Designing a minibinder against a putative flavin reductase

A loop tyrosine, flanked by a valine and an arginine, is the most distinctive residue of this site on a putative flavin reductase (NADPH)-like protein from Eleutherozoa. Nearby lies a hydrophobic stretch rich in phenylalanine and methionine. Every structure and binding effect described here is a computer prediction, not a measurement.

Target sequence: MKLVIIGANGATGLCLVQQAVDAGHDVTAVMRNTDNYPIQHENLKVVKGSVFSVDSLVEHFQGCDVVMSCLGTNVYRNVTIYSGTIPVIIEAMRKAKVSRFIVVTSWCTSDNPQDRGPFMMEWVCKVTFLRNVLADMAVMEKYIEESCSDINYSVVRPPILSNTPVTDQEIYTEVDRLHVPGAGYSKISRADVARFMMMCLTTDKYDKKMVAIRV

Starting 90-residue minibinder: GPHAAEIRRLAGIMAPYFGEIAALLKKIDELNAELIAQKEREKGASGEMKKQIEDIIDEIAQKIDALPEQVYDIAEIMQPIYEEIVRLAQ

The predicted pose of the binder on its target:
């Protein structure tokens, strides 16, 4: 397939780009600064573009099958990267006539008393350093749900991310839920998030769904 | 209540974990402040100086990216203790 990957120079994005080219896909990795990109592959094209400029994205979206986003932030204070970029990405997709979109958010982006995650996680992580990140992700998810009926989206909601290697563990899913209840791992490697995003390319099970995952 | 002593004991077990989380949150906030300062410094830089600042930014970002998992690990340990306190208080 022909894939365009946004956030390709972040930790999750690097995992996704590597897995995509190893699987034989043609990949266009879009980033603001292309210097010293650590992955080189005959099927990989590294290009300069801005997620704040429709025109810069449209030229890279033309003719692709899927747009995938691993955008993230290390700044926890004034987070607007999710809500500020989603209208730009979607407009560029519409202009390029690309309808398949796979994007990463998080467990527990909104508040639903019937679907709360582990209590201490809700009260520690969500109400402290992740508050602004999760709130901005929720704005993006609401935009997707309310304004993107013409887009075949899949929103992937992982728990806390780690940097351990990819595994062959089963990935448990809960469609249209904020978390995956039960015992077991409550964190997932960025490489396994990428593995799940790759799995979304070969099934329609998550089409127009927001899906919580864990291993 | 009939469980007051046990609730106090469990709360005592919880207290050091709150201290560890507070220290990690302070570290996240300090690193975020430094990251913002370096990004501002980068705007006024060019050439080799800008590349040096970009390397500093990358190092700070890597330190920040490692901290949420540590906070989460402590919160996961605390979760069943908190649930038992709530159960005993009912």
């Amino acid at each position: 397939m022909k894939l365009v990957i946004i956030g390709a120079n972040g930790a999750t994005g690097l995992c996704l780009v590597q897995q995509a080219v190893d699987a034989g896909h043609d990949v266009t990795a879009v980033m603001r600064n292309t210097d010293n990109y650590p992955i080189q592959h005959e099927n990989l094209k590294v290009v300069k573009g801005s997620v704040f400029s429709v025109d810069s994205l449209v030229e890279h979206f033309q003719g692709c099958d899927v747009v995938m986003s691993c955008l993230g932030t290390n700044v926890y204070r004034n987070v607007t990267i999710y809500s500020g970029t989603i209208p730009v990405i979607i407009e560029a997709m519409r202009k390029a006539k690309v309808s398949r979109f796979i994007v990463v958010t998080s467990w527990c982006t909104s508040d639903n008393p019937q679907d709360r995650g582990p209590f201490m996680m809700e009260w520690v992580c969500k109400v402290t350093f992740l508050r602004n990140v999760l709130a901005d992700m929720a704005v993006m998810e609401k935009y997707i749900e309310e304004s993107c009926s013409d887009i075949n989206y899949s929103v992937v909601r992982p728990p806390i991310l780690s940097n351990t290697p990819v595994t062959d563990q089963e990935i448990y899913t809960e469609v249209d839920r904020l978390h995956v209840p039960g015992a077991g791992y409550s964190k997932i490697s960025r490489a396994d998030v990428a593995r799940f995003m790759m799995m979304c390319l070969t099934t329609d099970k998550y089409d127009k769904k927001m899906v919580a995952i864990r291993v | 209540g009939p469980h007051a002593a046990e609730i106090r004991r469990l709360a005592g077990i919880m207290a050091p974990y709150f201290g560890e989380i507070a220290a990690l949150l302070k570290k996240i906030d300090e690193l975020n402040a430094e990251l913002i300062a370096q990004k501002e410094r980068e705007k006024g830089a060019s050439g080799e100086m800008k590349k040096q600042i970009e390397d500093i930014i990358d190092e700070i970002a890597q330190k920040i990216d490692a901290l949420p998992e540590q906070v989460y690990d402590i919160a996961e340990i605390m979760q069943p203790i908190y649930e038992e306190i709530v159960r005993l208080a009912q």

Two binder helices meet the site, with helix 1 contacting the target's Asn74–Arg77 loop and helix 2 running from that loop toward Phe119. Each design is compared with its parent, the best design so far.

The first design combines D29Y and N32L on helix 1. Binder Asp29 forms a salt bridge with target Arg77, while Asn32 touches target Val75 and hydrogen-bonds to the backbone of Asn74 and Tyr76. Predicted affinity decreases sharply. The binder cannot be placed reliably, so there are no new contacts to explain why. Two larger, less polar side chains may fit poorly against the loop.

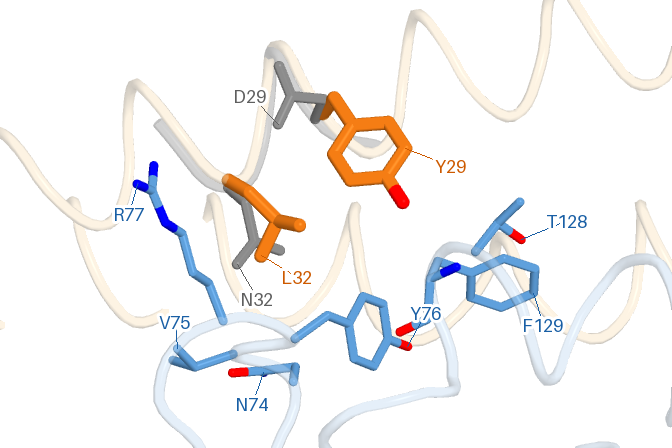
D29Y and N32L beside target Asn74 to Arg77, with old side chains in gray, new ones in orange and target residues in blue. The close-ups each come from a single predicted structure, whose polar contacts are dashed; the text follows the consensus of the predictions, so the two can differ.

Next come E54R and Y72K on helix 2. Binder Glu54 only grazes target Asn33, whereas Tyr72 lies against target Met121, Ile160 and Ser186 and bonds to the Ser186 backbone. The result is a large decrease in predicted affinity, again without a dependable model of the complex. A charge among hydrophobic residues is a plausible cause, though neither mutation is tested alone.

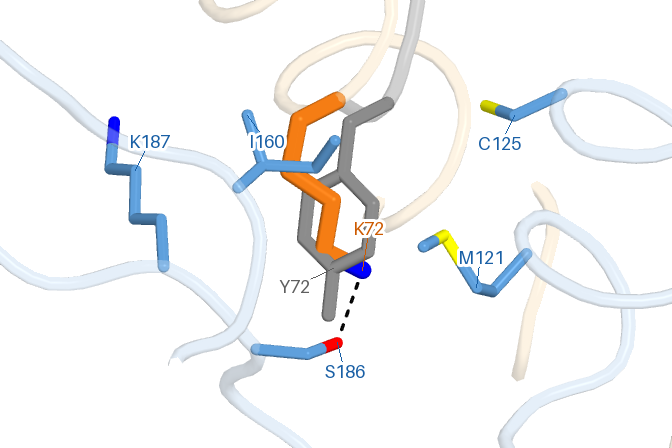
Y72K near target Met121, Ile160 and Ser186.

Another design pairs M14A with N32I. Binder Met14 has no consistent target contact, and Asn32 holds the loop backbone. Predicted affinity decreases. Ile32 rests on target Val75 and Tyr76 but cannot make the hydrogen bonds. That loss may matter in this parent, as may the shortening of Met14.

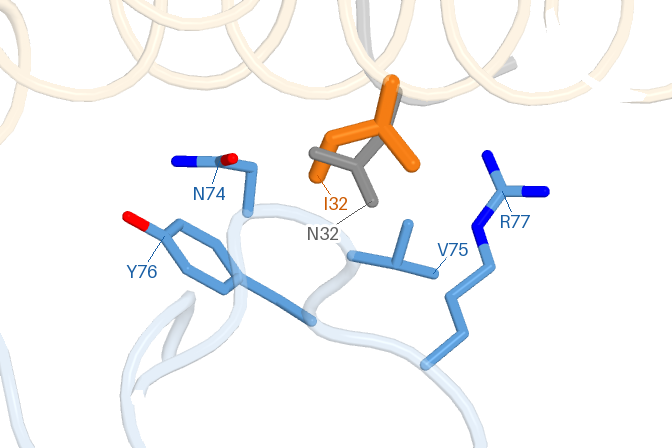
N32I against target Asn74, Val75 and Tyr76.

Q79E alters a helix 2 glutamine that touches target Pro118 and Met120 and bonds to the backbone of Phe119 and Met120. Predicted affinity is essentially unchanged. Glu79 simply leans on target Phe119, while binder Tyr72 picks up target Met120, Cys125 and Phe129, perhaps offsetting the losses.

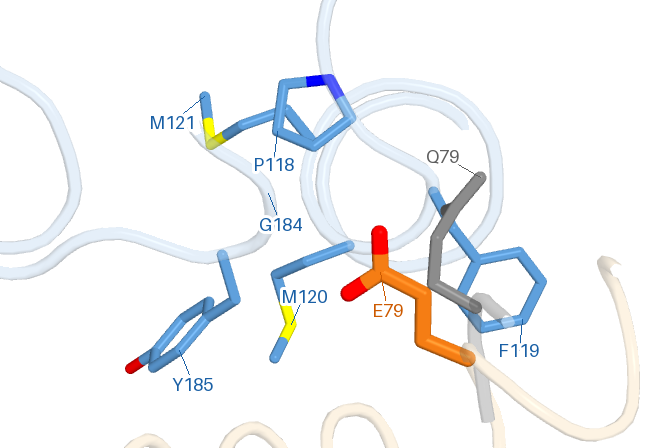
Q79E beside target Pro118, Phe119 and Met120.

D29Q replaces the binder's salt-bridge partner for target Arg77 with a neutral amide. Predicted affinity holds steady. Gln29 makes no lasting target contact, which suggests that the bridge contributes little, as is common for ion pairs that compete with water.

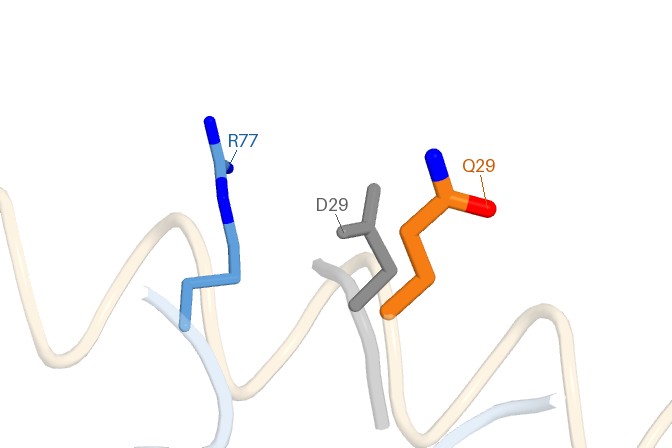
D29Q opposite target Arg77.

D29T changes the same aspartate, now alongside Y82H at a helix 2 tyrosine that contacts target Phe119 and Met120. There is little change in predicted affinity, and the starting design remains the parent. Thr29 does not engage the target, and His82 keeps the Phe119 contact, so a smaller ring may suffice.

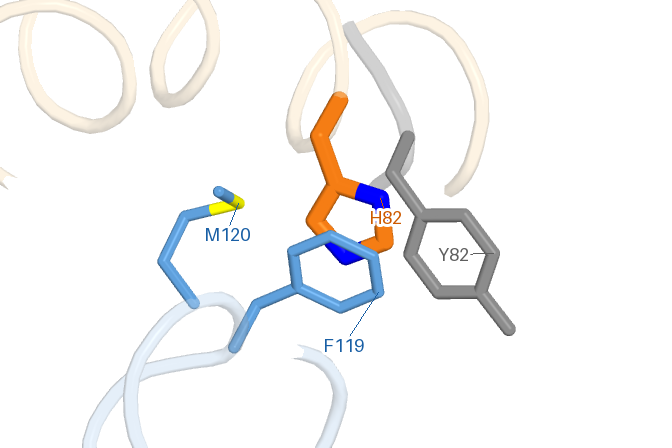
Y82H next to target Phe119 and Met120.

N32Q lengthens the binder side chain that bonds to the backbone of target Asn74 and Tyr76. Predicted affinity increases, and this design becomes the parent. Gln32 keeps both bonds and the Val75 contact while also packing against Tyr76. Its extra methylene probably adds surface without sacrificing the amide's interactions.

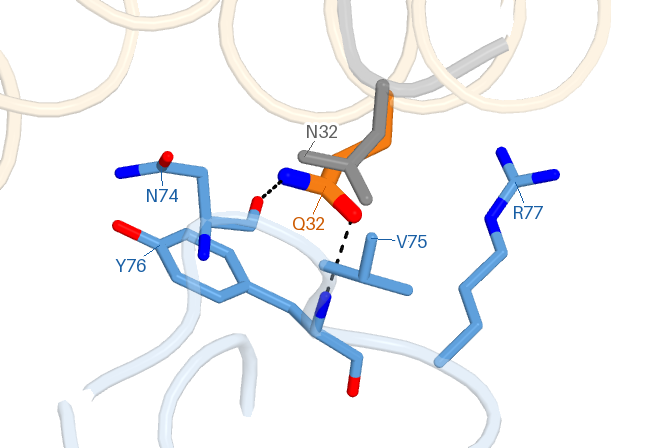
N32Q along the target loop from Asn74 to Arg77.

L35V and E69Y follow. Binder Leu35 touches target Asn74 and Val75, and Glu69 contacts target Ser162 and pairs with the charge of Lys187. Together the mutations decrease predicted affinity. Val35 falls short of the loop, and Tyr69 trades the salt bridge for a bond to the backbone of target Leu161. Either loss could be responsible.

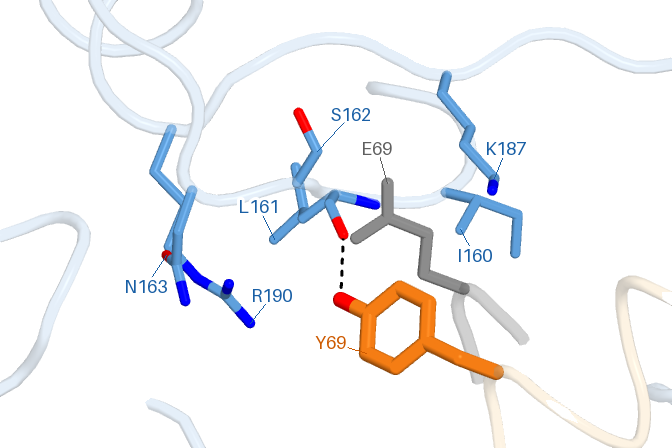
E69Y among target Leu161, Ser162 and Lys187.

Q32E puts an acid in place of the amide that bonds to target Asn74 and Tyr76. A decrease in predicted affinity follows. Glu32 bonds to the backbone of target Tyr76 and Arg77, but no longer to Asn74. A carboxylate cannot donate a hydrogen bond, and holding its charge against the loop is probably costly.

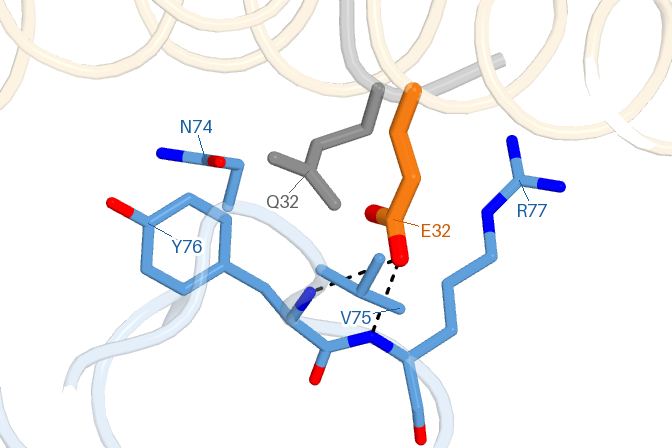
Q32E with target Asn74, Tyr76 and Arg77.

A33T enlarges a helix 1 alanine that scarcely reaches target Arg77. Predicted affinity increases, and the mutation joins N32Q in the parent. Thr33 hydrogen-bonds to Arg77, the likely source of the gain, although binder Gln79 also regains contact with target Met120.

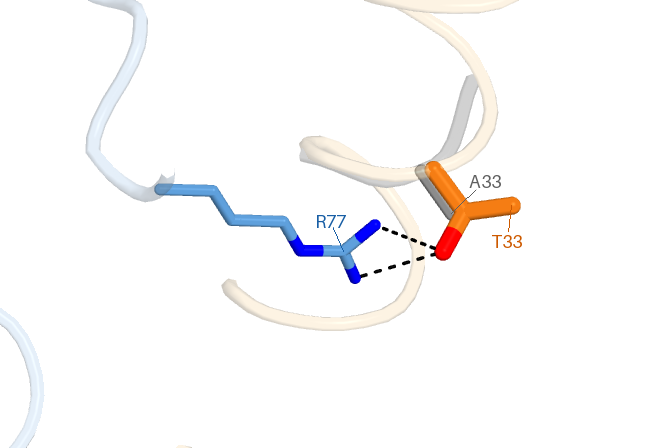
A33T facing target Arg77.

Q32V and Y72T shrink two binder residues at once. Gln32 grips the loop backbone, and Tyr72 now contacts target Ile160, Tyr185, Ser186 and Lys187. Predicted affinity stays about level, so the parent is retained. Val32 meets target Tyr76 and Arg77, and Thr72 still touches Ile160 and Ser186. New contacts may compensate for the lost hydrogen bonds, since binder Ile36 reaches target Val75 and binder Glu76 takes over the bond to the Ser186 backbone.

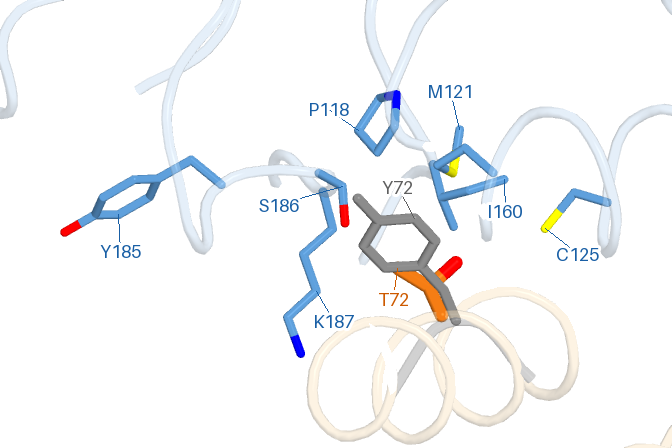
Y72T near target Ile160, Tyr185 and Ser186.

P68K is then combined with Q79E. Binder Pro68, within helix 2, sits against target Phe129, and Gln79 bonds to the backbone of target Phe119 and Met120. The pair increases predicted affinity, and both are carried forward. The binder shifts on the target, with Lys68 touching Phe129 and both packing against and hydrogen-bonding to Tyr76. Glu79 keeps the bond to Phe119. Because Q79E was neutral in an earlier parent, P68K is the likelier contributor, through its new contacts or the removal of a proline from a helix, but it is not tested alone.

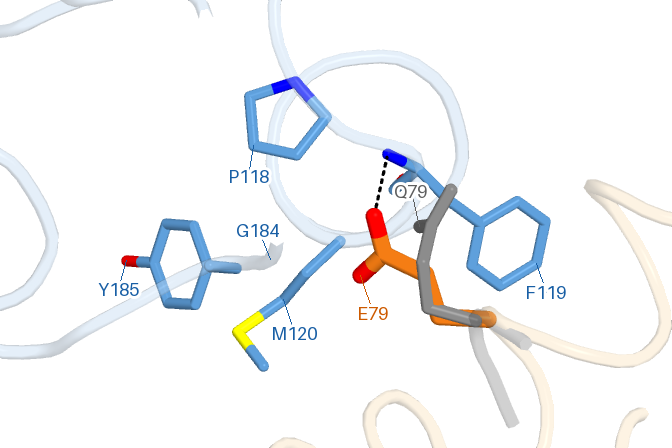
Q79E near target Phe119, Met120 and Gly184.

The next design carries L25V and A61I. Binder Leu25 on helix 1 contacts target Thr128 and Phe129, while Ala61 on helix 2 just brushes target Asn74. Predicted affinity increases, giving a new parent. Ile61 packs against Asn74, and Val25 keeps only Thr128, while binder Ile28 and Val71 now meet Phe129. Redistributing bulk may seat the helices better, though the share of each mutation is unknown.

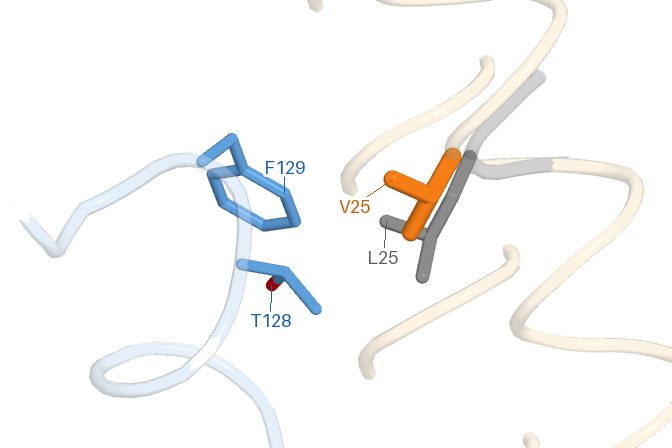
L25V beside target Thr128 and Phe129.

E79Q restores the original amide where binder Glu79 touches target Phe119 and Gly184. Predicted affinity hardly moves, and the parent keeps its glutamate. Gln79 also bonds to the Phe119 backbone, suggesting that charge matters little here.

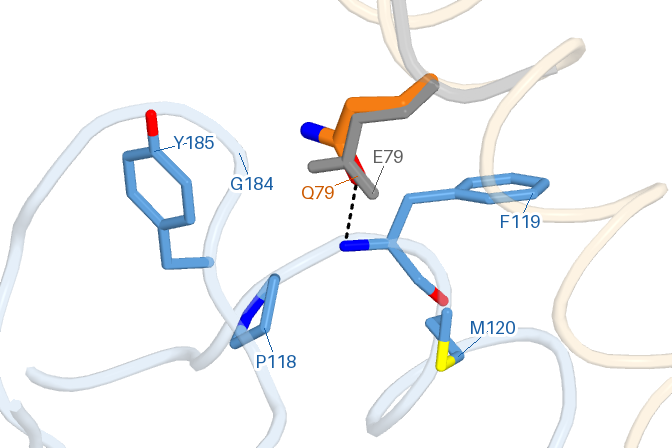
E79Q with target Phe119, Met120 and Gly184.

K39N shortens a helix 1 lysine that hydrogen-bonds to target Asn74 and lies against Val75. Predicted affinity is much the same, and the mutation is not kept. Asn39 makes only glancing contact with Val75, but binder Leu35 now packs there and may make up the difference.

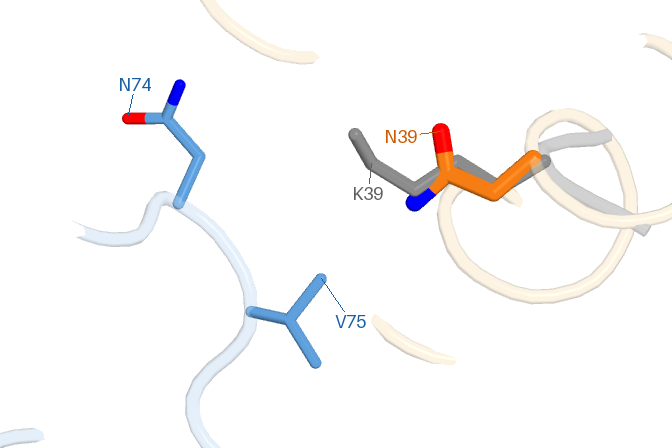
K39N near target Asn74 and Val75.

The best design overall carries L25V, N32Q, A33T, A61I, P68K and Q79E. Its predicted affinity is far higher than that of the starting design, and its interface is modelled with confidence.

Final sequence: GPHAAEIRRLAGIMAPYFGEIAALVKKIDELQTELIAQKEREKGASGEMKKQIEDIIDEIIQKIDALKEQVYDIAEIMEPIYEEIVRLAQ

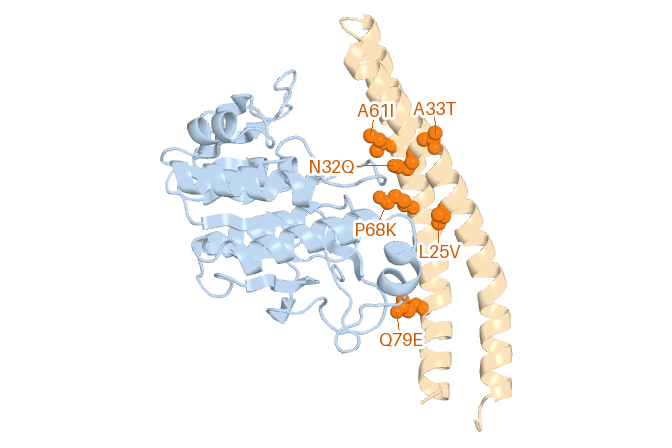
The final complex, with the target in pale blue, the binder in pale orange and side chains that differ from the start as orange spheres.

At the target's Asn74–Arg77 loop, the predictions favor a binder that combines hydrogen bonding with close packing. Glutamine at position 32 reaches the loop backbone and rests on Tyr76, and threonine at 33 bonds to Arg77. Paired mutations support lysine at 68 against target Tyr76 and Phe129, and a larger hydrophobic residue at 61 with a smaller one at 25.

Across the target's hydrophobic stretch, the favored design packs binder Ile28, Val71 and Tyr72 around target Phe129, and binder Met78 and Tyr82 against target Phe119. Either glutamine or glutamate serves at 79, and positions 29 and 39 tolerate the smaller or similar-sized polar replacements tried, as well as glutamine at 29. The predictions argue against an acid at 32. With less certainty, because the mutations came in pairs, they also disfavor leucine or isoleucine at 32, tyrosine at 29, lysine at 72, and shortening Leu35 while giving up the salt bridge from binder Glu69 to target Lys187.